# Designing a nanobody against RNA polymerase subunit Rpo5

The target was DNA-directed RNA polymerase subunit Rpo5: MDGGKVVDVRKHVFVPEFRVLNDEEKKRILDKYNATEEQFPKIKRKDPMIAELNLKPGTLVEIVRDSPTAGKSVYYRVVIR

The starting binder was a nanobody (VHH): QVQLVESGGGLVQAGGSLRLSCAASGFTISASFVYWYRQAPGKEREWVAAIYVATGRTRYADSVKGRFTISRDNAKNTVYLQMNSLKPEDTAVYYCNVIDLEDIFSDRDYWGQGTQVTVSA

Predicted complex (target, then binder):
């Protein structure tokens, strides 16, 4: 499959309720809401729910709540130390 | 009125079990992150377990893995911490912390009053 390379299984960690935004996606969200990153709620990089993702401070994460009664809701957090 | 009420603490012998409850009123925990922390006298507060109630995804501190189970009951608007195989080192005040996702720019951070767990040798 990968020509004998060792696959780092940690690269396949999946946290389905959090979508990690790259810098371009982050900029799009900030522009969409005419907002700065300081206006979003924060989440510590060591928060138990995201610690395994090893995210750098300043990363914007998207949280999706999919409710049978209320429909889909989207929330954002900025990772801090 | 918003309230978090922990209950279920008490005195138990080593090897025993307790079930803690974190009951919410004034808001629905179904979209909340719920964390259990504990603090022993003279020590810093430490994280124990977490659940994202919307998906049921759980996380545990290494010191309690295999012994503690966090769970939810949405009908009762309550999260539980089942603590089995208790050790004297588990003696602490246990706190429930709820992060309620309110909207895009805000959440609410609620803490209960704490419930004492004492594990005798």
């Amino acid at each position: 499959m990968d020509g004998g390379k060792v696959v780092d299984v940690r690269k396949h960690v999946f946290v389905p309720e959090f979508r990690v935004l790259n810098d371009e996606e982050k900029k799009r969200i900030l522009d969409k809401y005419n907002a700065t990153e300081e206006q979003f709620p924060k989440i510590k990089r060591k928060d138990p729910m995201i610690a395994e993702l090893n995210l750098k401070p300043g990363t914007l994460v998207e949280i999706v709540r999919d409710s049978p009664t209320a429909g889909k809701s989207v929330y954002y957090r900025v990772v801090i130390r | 009125q918003v309230q978090l009420v922990e209950s279920g603490g008490g005195l138990v012998q080593a090897g025993g079990s307790l079930r803690l409850s974190c009951a919410a009123s004034g808001f629905t925990i179904s979209a909340s992150f719920v964390y259990w922390y504990r603090q022993a006298p003279g020590k810093e507060r430490e994280w124990v377990a977490a659940i994202y109630v919307a998906t049921g995804r759980t996380r545990y501190a290494d010191s309690v893995k295999g012994r503690f189970t966090i769970s939810r009951d949405n009908a009762k608007n309550t999260v539980y911490l089942q603590m089995n195989s208790l050790k004297p080192e588990d003696t602490a005040v246990y706190y429930c912390n709820v992060i309620d996702l309110e909207d895009i720019f805000s959440d609410r951070d609620y803490w209960g009053q704490g419930t004492q767990v004492t594990v005798s040798a």

The site on the target included a nonpolar patch (F18, P48, M49, I63) with acidic neighbours (E17, D47, E52), engaged mainly by the binder's CDR1 and CDR2. CDR3 reached target Y75 and R77, and a further patch around target Y33, A35 and F40.

Numbering is sequential along each chain and follows no antibody scheme. Every substitution was made in the binder, starting from the best design so far, called the incumbent. All structures and outcomes came from a model that predicted and scored the interface, and none was confirmed by experiment.

## Step 1: F33V

Binder F33, in CDR1, rested against target F18, M49 and I63. With valine there, the design scored far below the incumbent. No reliable complex was predicted, probably because the short, branched side chain could not span the nonpolar surface that the ring had covered.

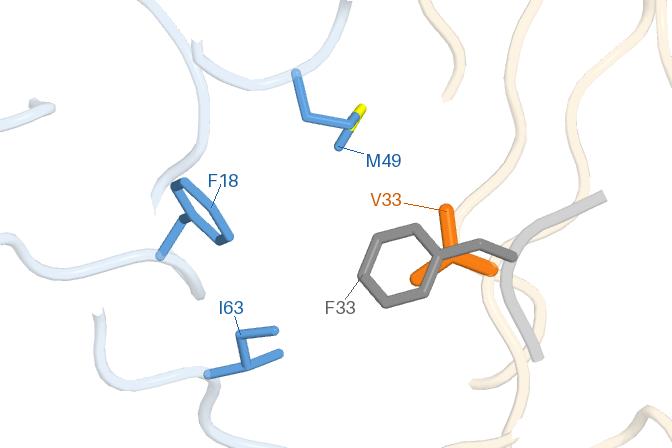
F33V is shown with target F18, M49 and I63, with the old side chain in gray, the new one in orange and target residues in blue. The close-ups each come from a single predicted structure, whose polar contacts are dashed; the text goes by what most predictions agree on, which may be fewer bonds.

## Step 2: Y35F

Binder Y35, also in CDR1, hydrogen-bonded to target D47 and lay against D47, P48 and M49. Phenylalanine kept the ring and removed only the hydroxyl. Predicted binding was greatly reduced, and the binder's placement became uncertain. This suggested that the hydrogen bond mattered beyond the packing of the ring.

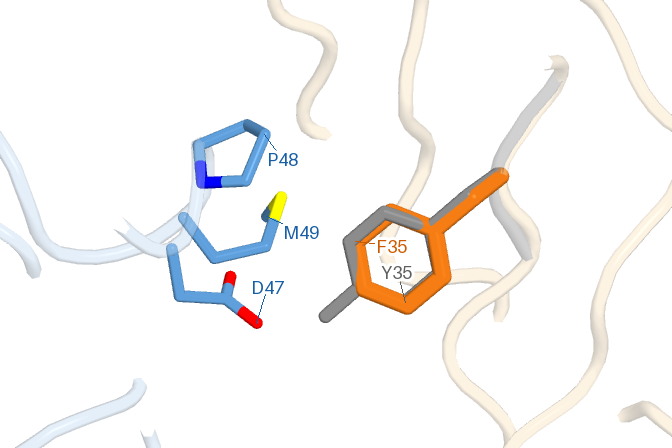
Y35F is overlaid on the earlier design's pose, beside target D47, P48 and M49.

## Step 3: R59Y

In CDR2, binder R59 formed a salt bridge with target E52 and a hydrogen bond to the backbone of target P48. The tyrosine variant scored far below the incumbent and gave no dependable complex. A rigid, neutral ring presumably could not replace a flexible cation that reached both an acid and the backbone.

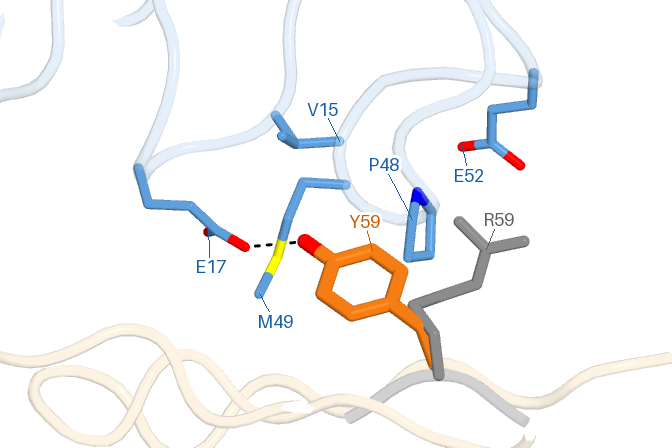
R59Y appears with target residues including P48, M49 and E52.

## Step 4: Y35S

Serine kept a hydroxyl at binder position 35 but removed the ring that had touched target D47, P48 and M49. Predicted binding was sharply reduced, with no trustworthy arrangement of the chains. Together with step 2, this implied that the position needed a hydroxyl held far enough out to reach target D47.

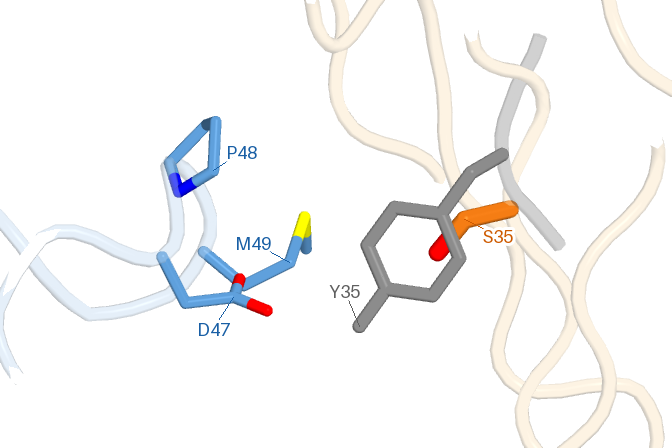
Y35S is drawn with target D47, P48 and M49.

## Step 5: S30T+Y52L+R57P+E102D

Binder S30 and E102 only grazed target R65 and Y75, respectively, while binder Y52 leaned on target E17. Binder R57 touched target V15 and E17, formed salt bridges with target E17 and E52, and hydrogen-bonded to the target's M49 backbone.

The combination scored far below the incumbent and could not be placed with confidence. Proline may have distorted CDR2, or the tyrosine may have been missed, but the effects could not be separated.

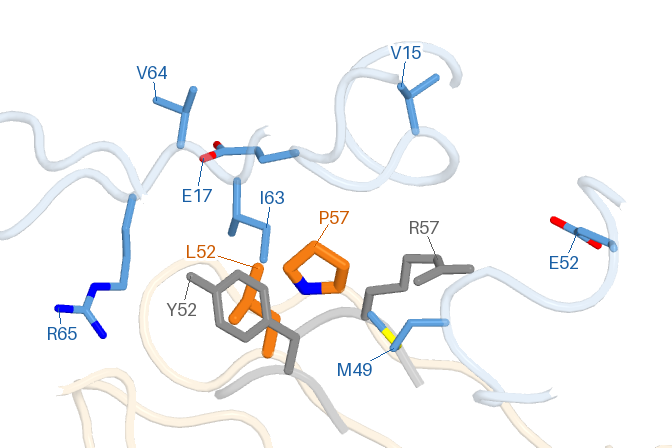
R57P and Y52L are shown with target residues including V15, E17, M49 and E52.

## Step 6: I99N

Binder I99, in CDR3, had no consistent contact with the target. Asparagine improved predicted binding, and this variant became the incumbent. N99 only brushed target R77, so direct contact explained little. A polar amide may have suited the surroundings of that charged residue better than a hydrocarbon did.

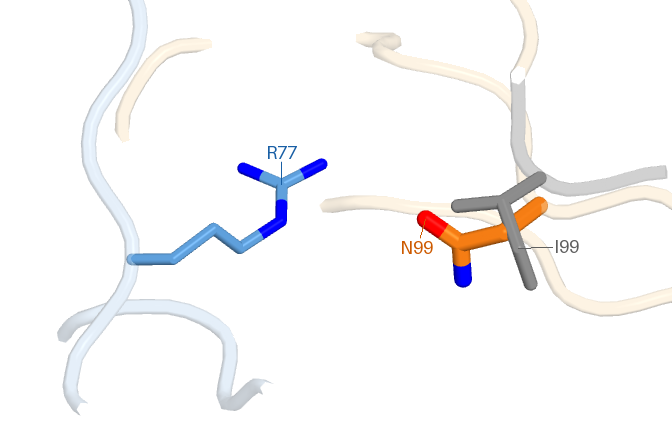
I99N is shown with target R77.

## Step 7: R57I+L101W+D103E+S106V

Binder R57 now lay against target V15, E17 and M49, retaining its E17 salt bridge and backbone hydrogen bond. Binder L101 touched target I63 and Y75, while binder D103 and S106 skimmed target Y75 and P41, respectively.

Predicted binding was greatly reduced, and no convincing complex emerged. Tryptophan might have been too bulky at position 101, although any of the four substitutions could have contributed.

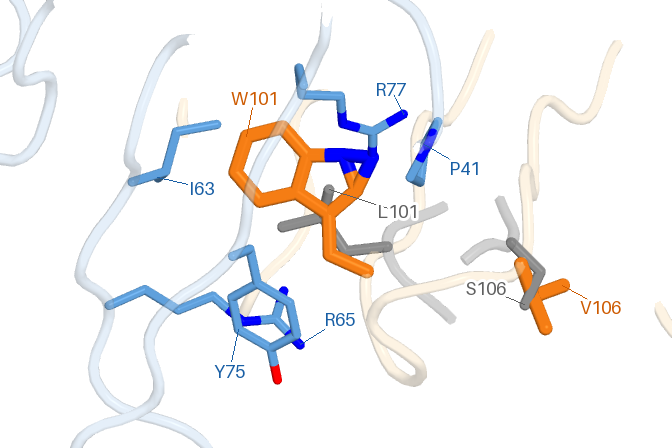
L101W and S106V appear with target P41, I63, R65, Y75 and R77.

## Step 8: I51V+A54S+L101Y+D107E

Binder I51 and A54 made glancing contact with target M49 and R65, respectively. Binder L101 sat on target I63 and Y75, and binder D107 touched target P41 and formed a salt bridge with target R77.

This design scored below the incumbent. Binder V51 still grazed target M49, binder S54 hydrogen-bonded to the target's D66 backbone, and binder E107 kept the salt bridge. Binder Y101 added contact with target P41 and a hydrogen bond to target R77. Further contacts appeared elsewhere, but binder A50 and I104 came away from target M49 and F40. The new polar bonds may not have repaid the cost of shedding water, though no single cause was isolated.

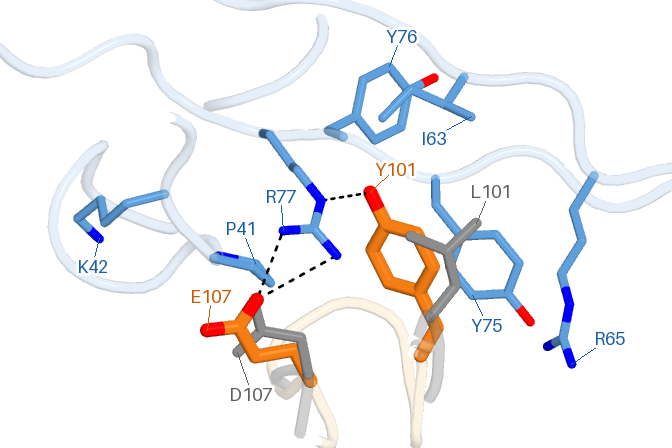
L101Y and D107E are drawn with target residues including P41, I63, Y75 and R77.

## Step 9: A50T

The methyl group of binder A50 sat against target M49. Substituting the larger threonine left the design scoring far below the incumbent. T50 still touched target M49, but binder Y35 no longer did, and binder I104 lost target F40. The branched side chain probably crowded a closely fitted part of the interface.

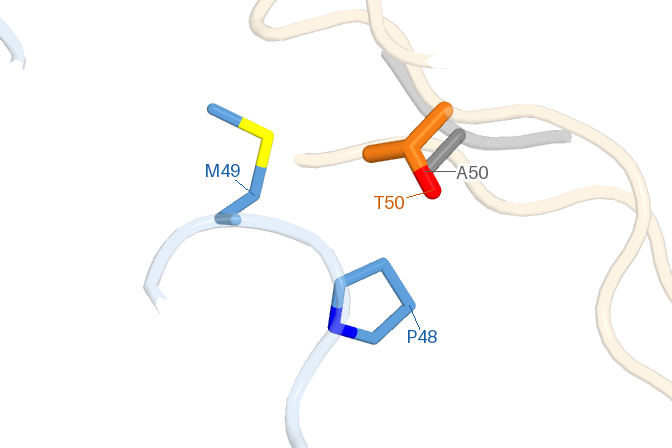
A50T is shown with target P48 and M49.

## Step 10: D107Y

Binder D107 lay against target P41 and R77, pairing its charge with the arginine. Tyrosine reduced predicted binding. The ring touched the same target residues, but the salt bridge was gone, and binder A50 lost target M49. Packing apparently did not make up for the missing negative charge.

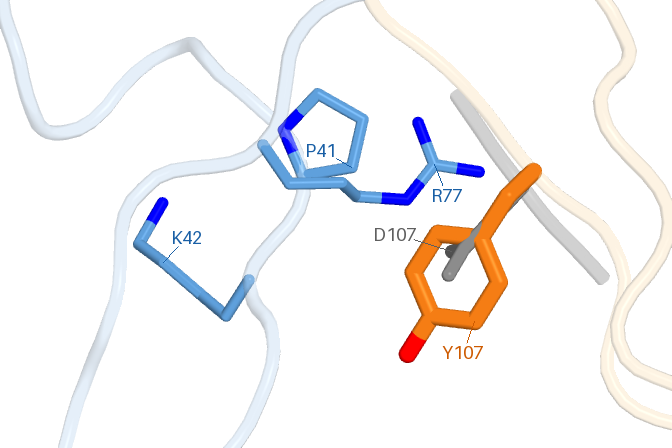
D107Y appears with target P41, K42 and R77.

## Step 11: Y52K

Binder Y52 rested on target E17, and lysine replaced its ring with a flexible, positive chain. The variant scored far below the incumbent, with no well-defined complex. The broad tyrosine side chain seemed to matter more here than a possible charge pair with the nearby acid.

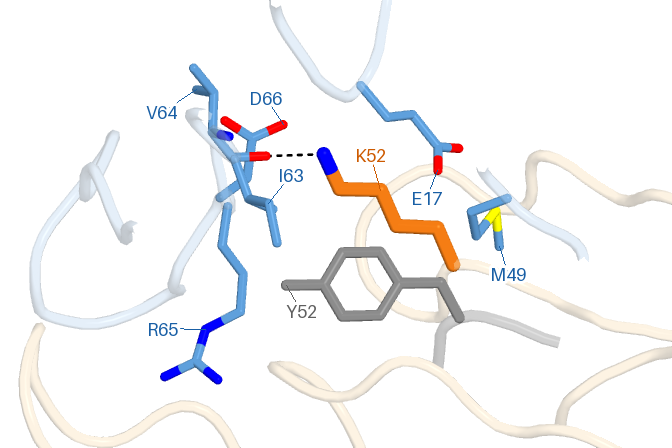
Y52K is drawn with target residues including E17, M49, I63 and V64.

## Step 12: R57L

Binder R57 touched target V15, E17 and M49, with a salt bridge to E17 and a hydrogen bond to the M49 backbone. Leucine could form neither bond. Predicted binding was improved, and R57L joined I99N in the incumbent.

L57 settled against target E17 and F18. Binder T55 gained a hydrogen bond to target E17, and binder R59 gained one to the target's M49 backbone, although binder A50 and L101 lost target M49 and I63. Neighbours thus appeared to take over the arginine's polar roles while leucine extended the nonpolar contact.

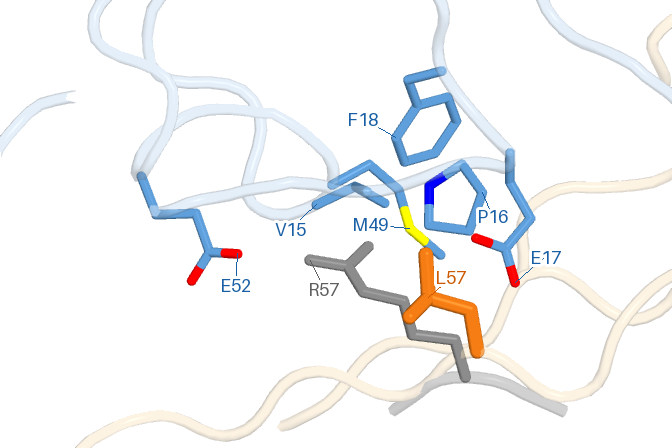
R57L is shown with target residues including V15, E17, F18 and M49.

## Step 13: I51W

Binder I51 had only marginal contact with target M49. With tryptophan in its place, the design scored far below the incumbent. W51 made the same marginal contact, so the interface did not explain the result. The large ring may have disturbed the nanobody's own packing beneath CDR2.

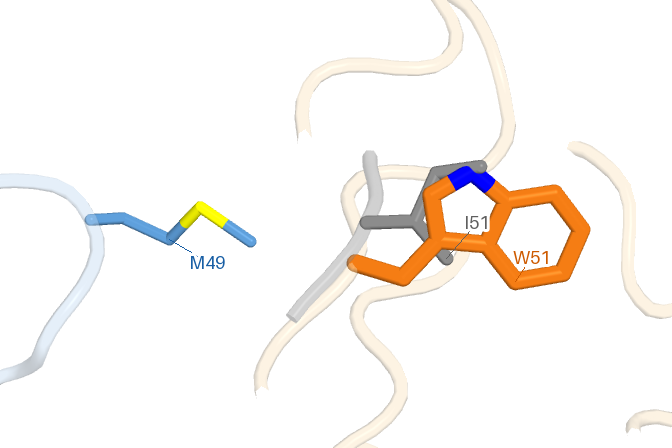
I51W appears with target M49.

## Step 14: F33V

The substitution from step 1 was repeated on the current incumbent, where binder F33 still covered target F18, M49 and I63. Predicted binding was again greatly reduced, and the binder had no reliable placement. The intervening changes had evidently not relieved the need for a large side chain here.

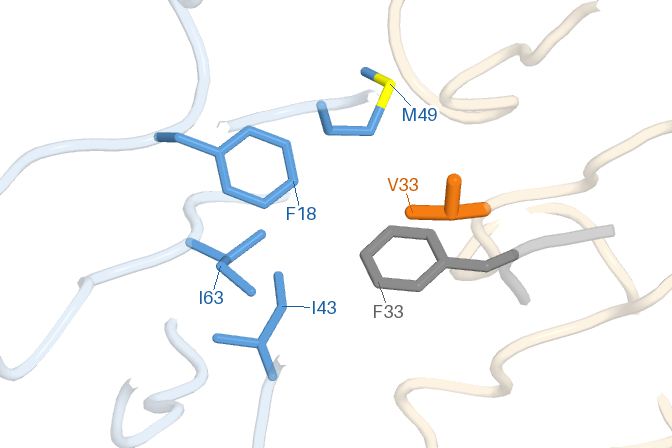
F33V is drawn with target F18, I43, M49 and I63.

## Step 15: F105W

In CDR3, binder F105 lay across target Y33, A35, Q39 and F40. Tryptophan left predicted binding essentially unchanged, and the incumbent was retained. W105 kept these contacts except target Q39. CDR2 gained some packing, while binder A31 lost target R65 and binder D107 lost its salt bridge to target R77. The gains and losses may have cancelled.

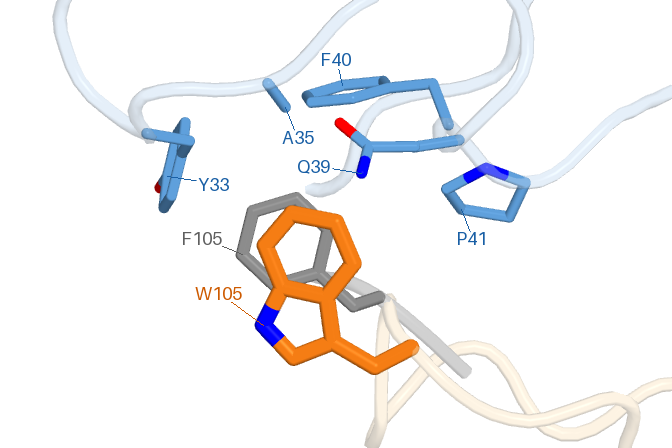
F105W is shown with target Y33, A35, Q39, F40 and P41.

## Step 16: Y35P+I51L+Y52L+D100E

Binder Y35 still hydrogen-bonded to target D47 and touched target P48 and M49. Binder Y52 now contacted target E17, M49 and I63 and hydrogen-bonded to the target's V64 backbone. Binder I51 and D100 only brushed target M49 and R77, respectively.

The variant scored far below the incumbent and yielded no credible complex. Losing both tyrosines was a plausible cause, given steps 2, 4 and 11, but this step could not apportion the effect.

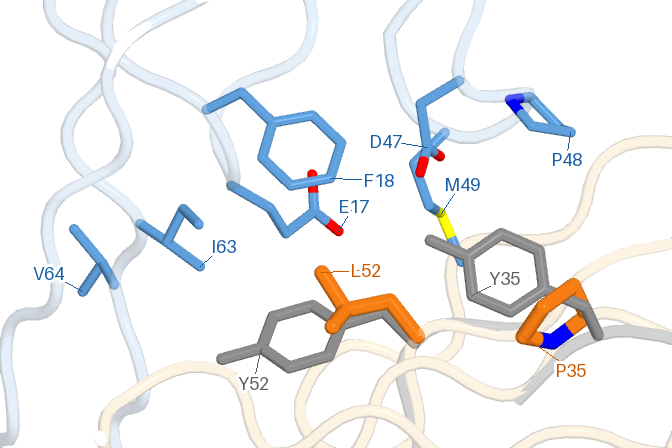
Y52L and Y35P are overlaid on the earlier design's pose, with target residues including E17, D47, M49 and V64.

## Step 17: I29L+V34A+L101F+F105L

Binder I29 and V34 made no lasting contact with the target. Binder L101 touched target Y75, and binder F105 covered target Y33, A35, Q39 and F40. The combination scored above the incumbent and replaced it.

Binder F101 reached target I63, Y75 and R77, binder L105 kept target A35 and F40, and binder L29 and A34 stayed off the interface. Binder A31 shifted from target R65 to Y75, binder A50 and Y52 gained packing against target M49 and V64, and binder I104 lost target F40. The ring at position 101 may have filled its space better, but no substitution could be credited alone.

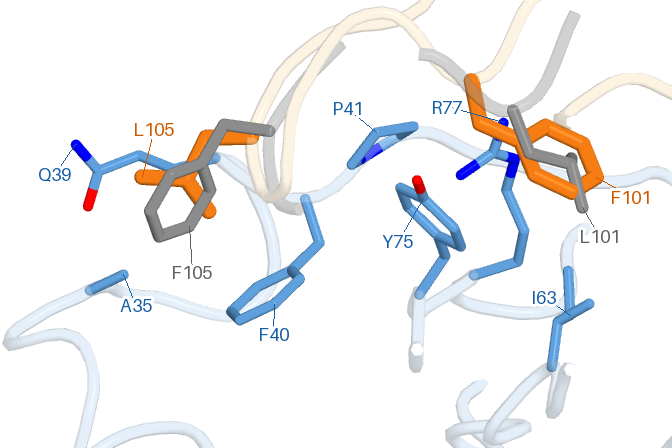
F105L and L101F appear with target residues including A35, F40, I63, Y75 and R77.

## The final design

The best design came from step 17 and carried I29L+V34A+R57L+I99N+L101F+F105L. It scored far above the starting nanobody, and its interface was predicted with confidence.

Final sequence: QVQLVESGGGLVQAGGSLRLSCAASGFTLSASFAYWYRQAPGKEREWVAAIYVATGLTRYADSVKGRFTISRDNAKNTVYLQMNSLKPEDTAVYYCNVNDFEDILSDRDYWGQGTQVTVSA

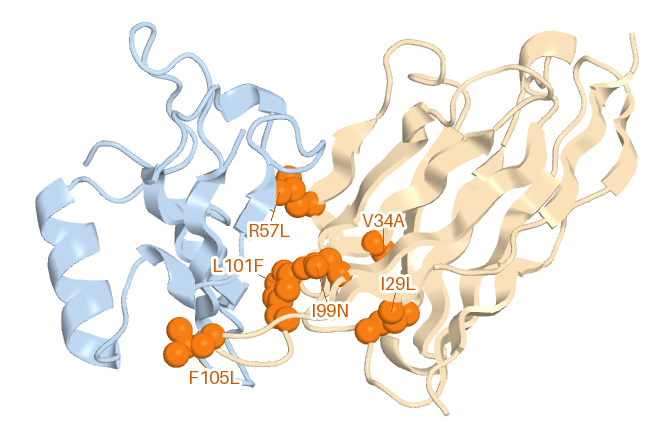
The whole final complex is shown with the target in pale blue, the binder in pale orange and the side chains that differ from the start as orange spheres.

## What this target wanted from a binder

The predictions favored an aromatic core around target M49. Binder F33 covered the nonpolar patch, binder Y35 held a hydroxyl out to target D47, and binder Y52 lay against target E17, I63 and V64. Beside them, binder position 50 did better with the small alanine.

Opposite charges were favored at binder R59, facing target E52, and binder D107, facing target R77. Not every salt bridge was needed, since leucine scored above arginine at binder position 57. In CDR3, the predictions preferred polar asparagine to isoleucine at position 99 and accepted several hydrophobic side chains at 105. Phenylalanine at 101 and leucine at 105 were supported only as part of a combination.

The predictions argued against shrinking binder F33, removing the ring or hydroxyl of binder Y35, putting lysine at binder position 52, enlarging binder positions 50 or 51, and trading the charges at binder positions 59 or 107 for tyrosine.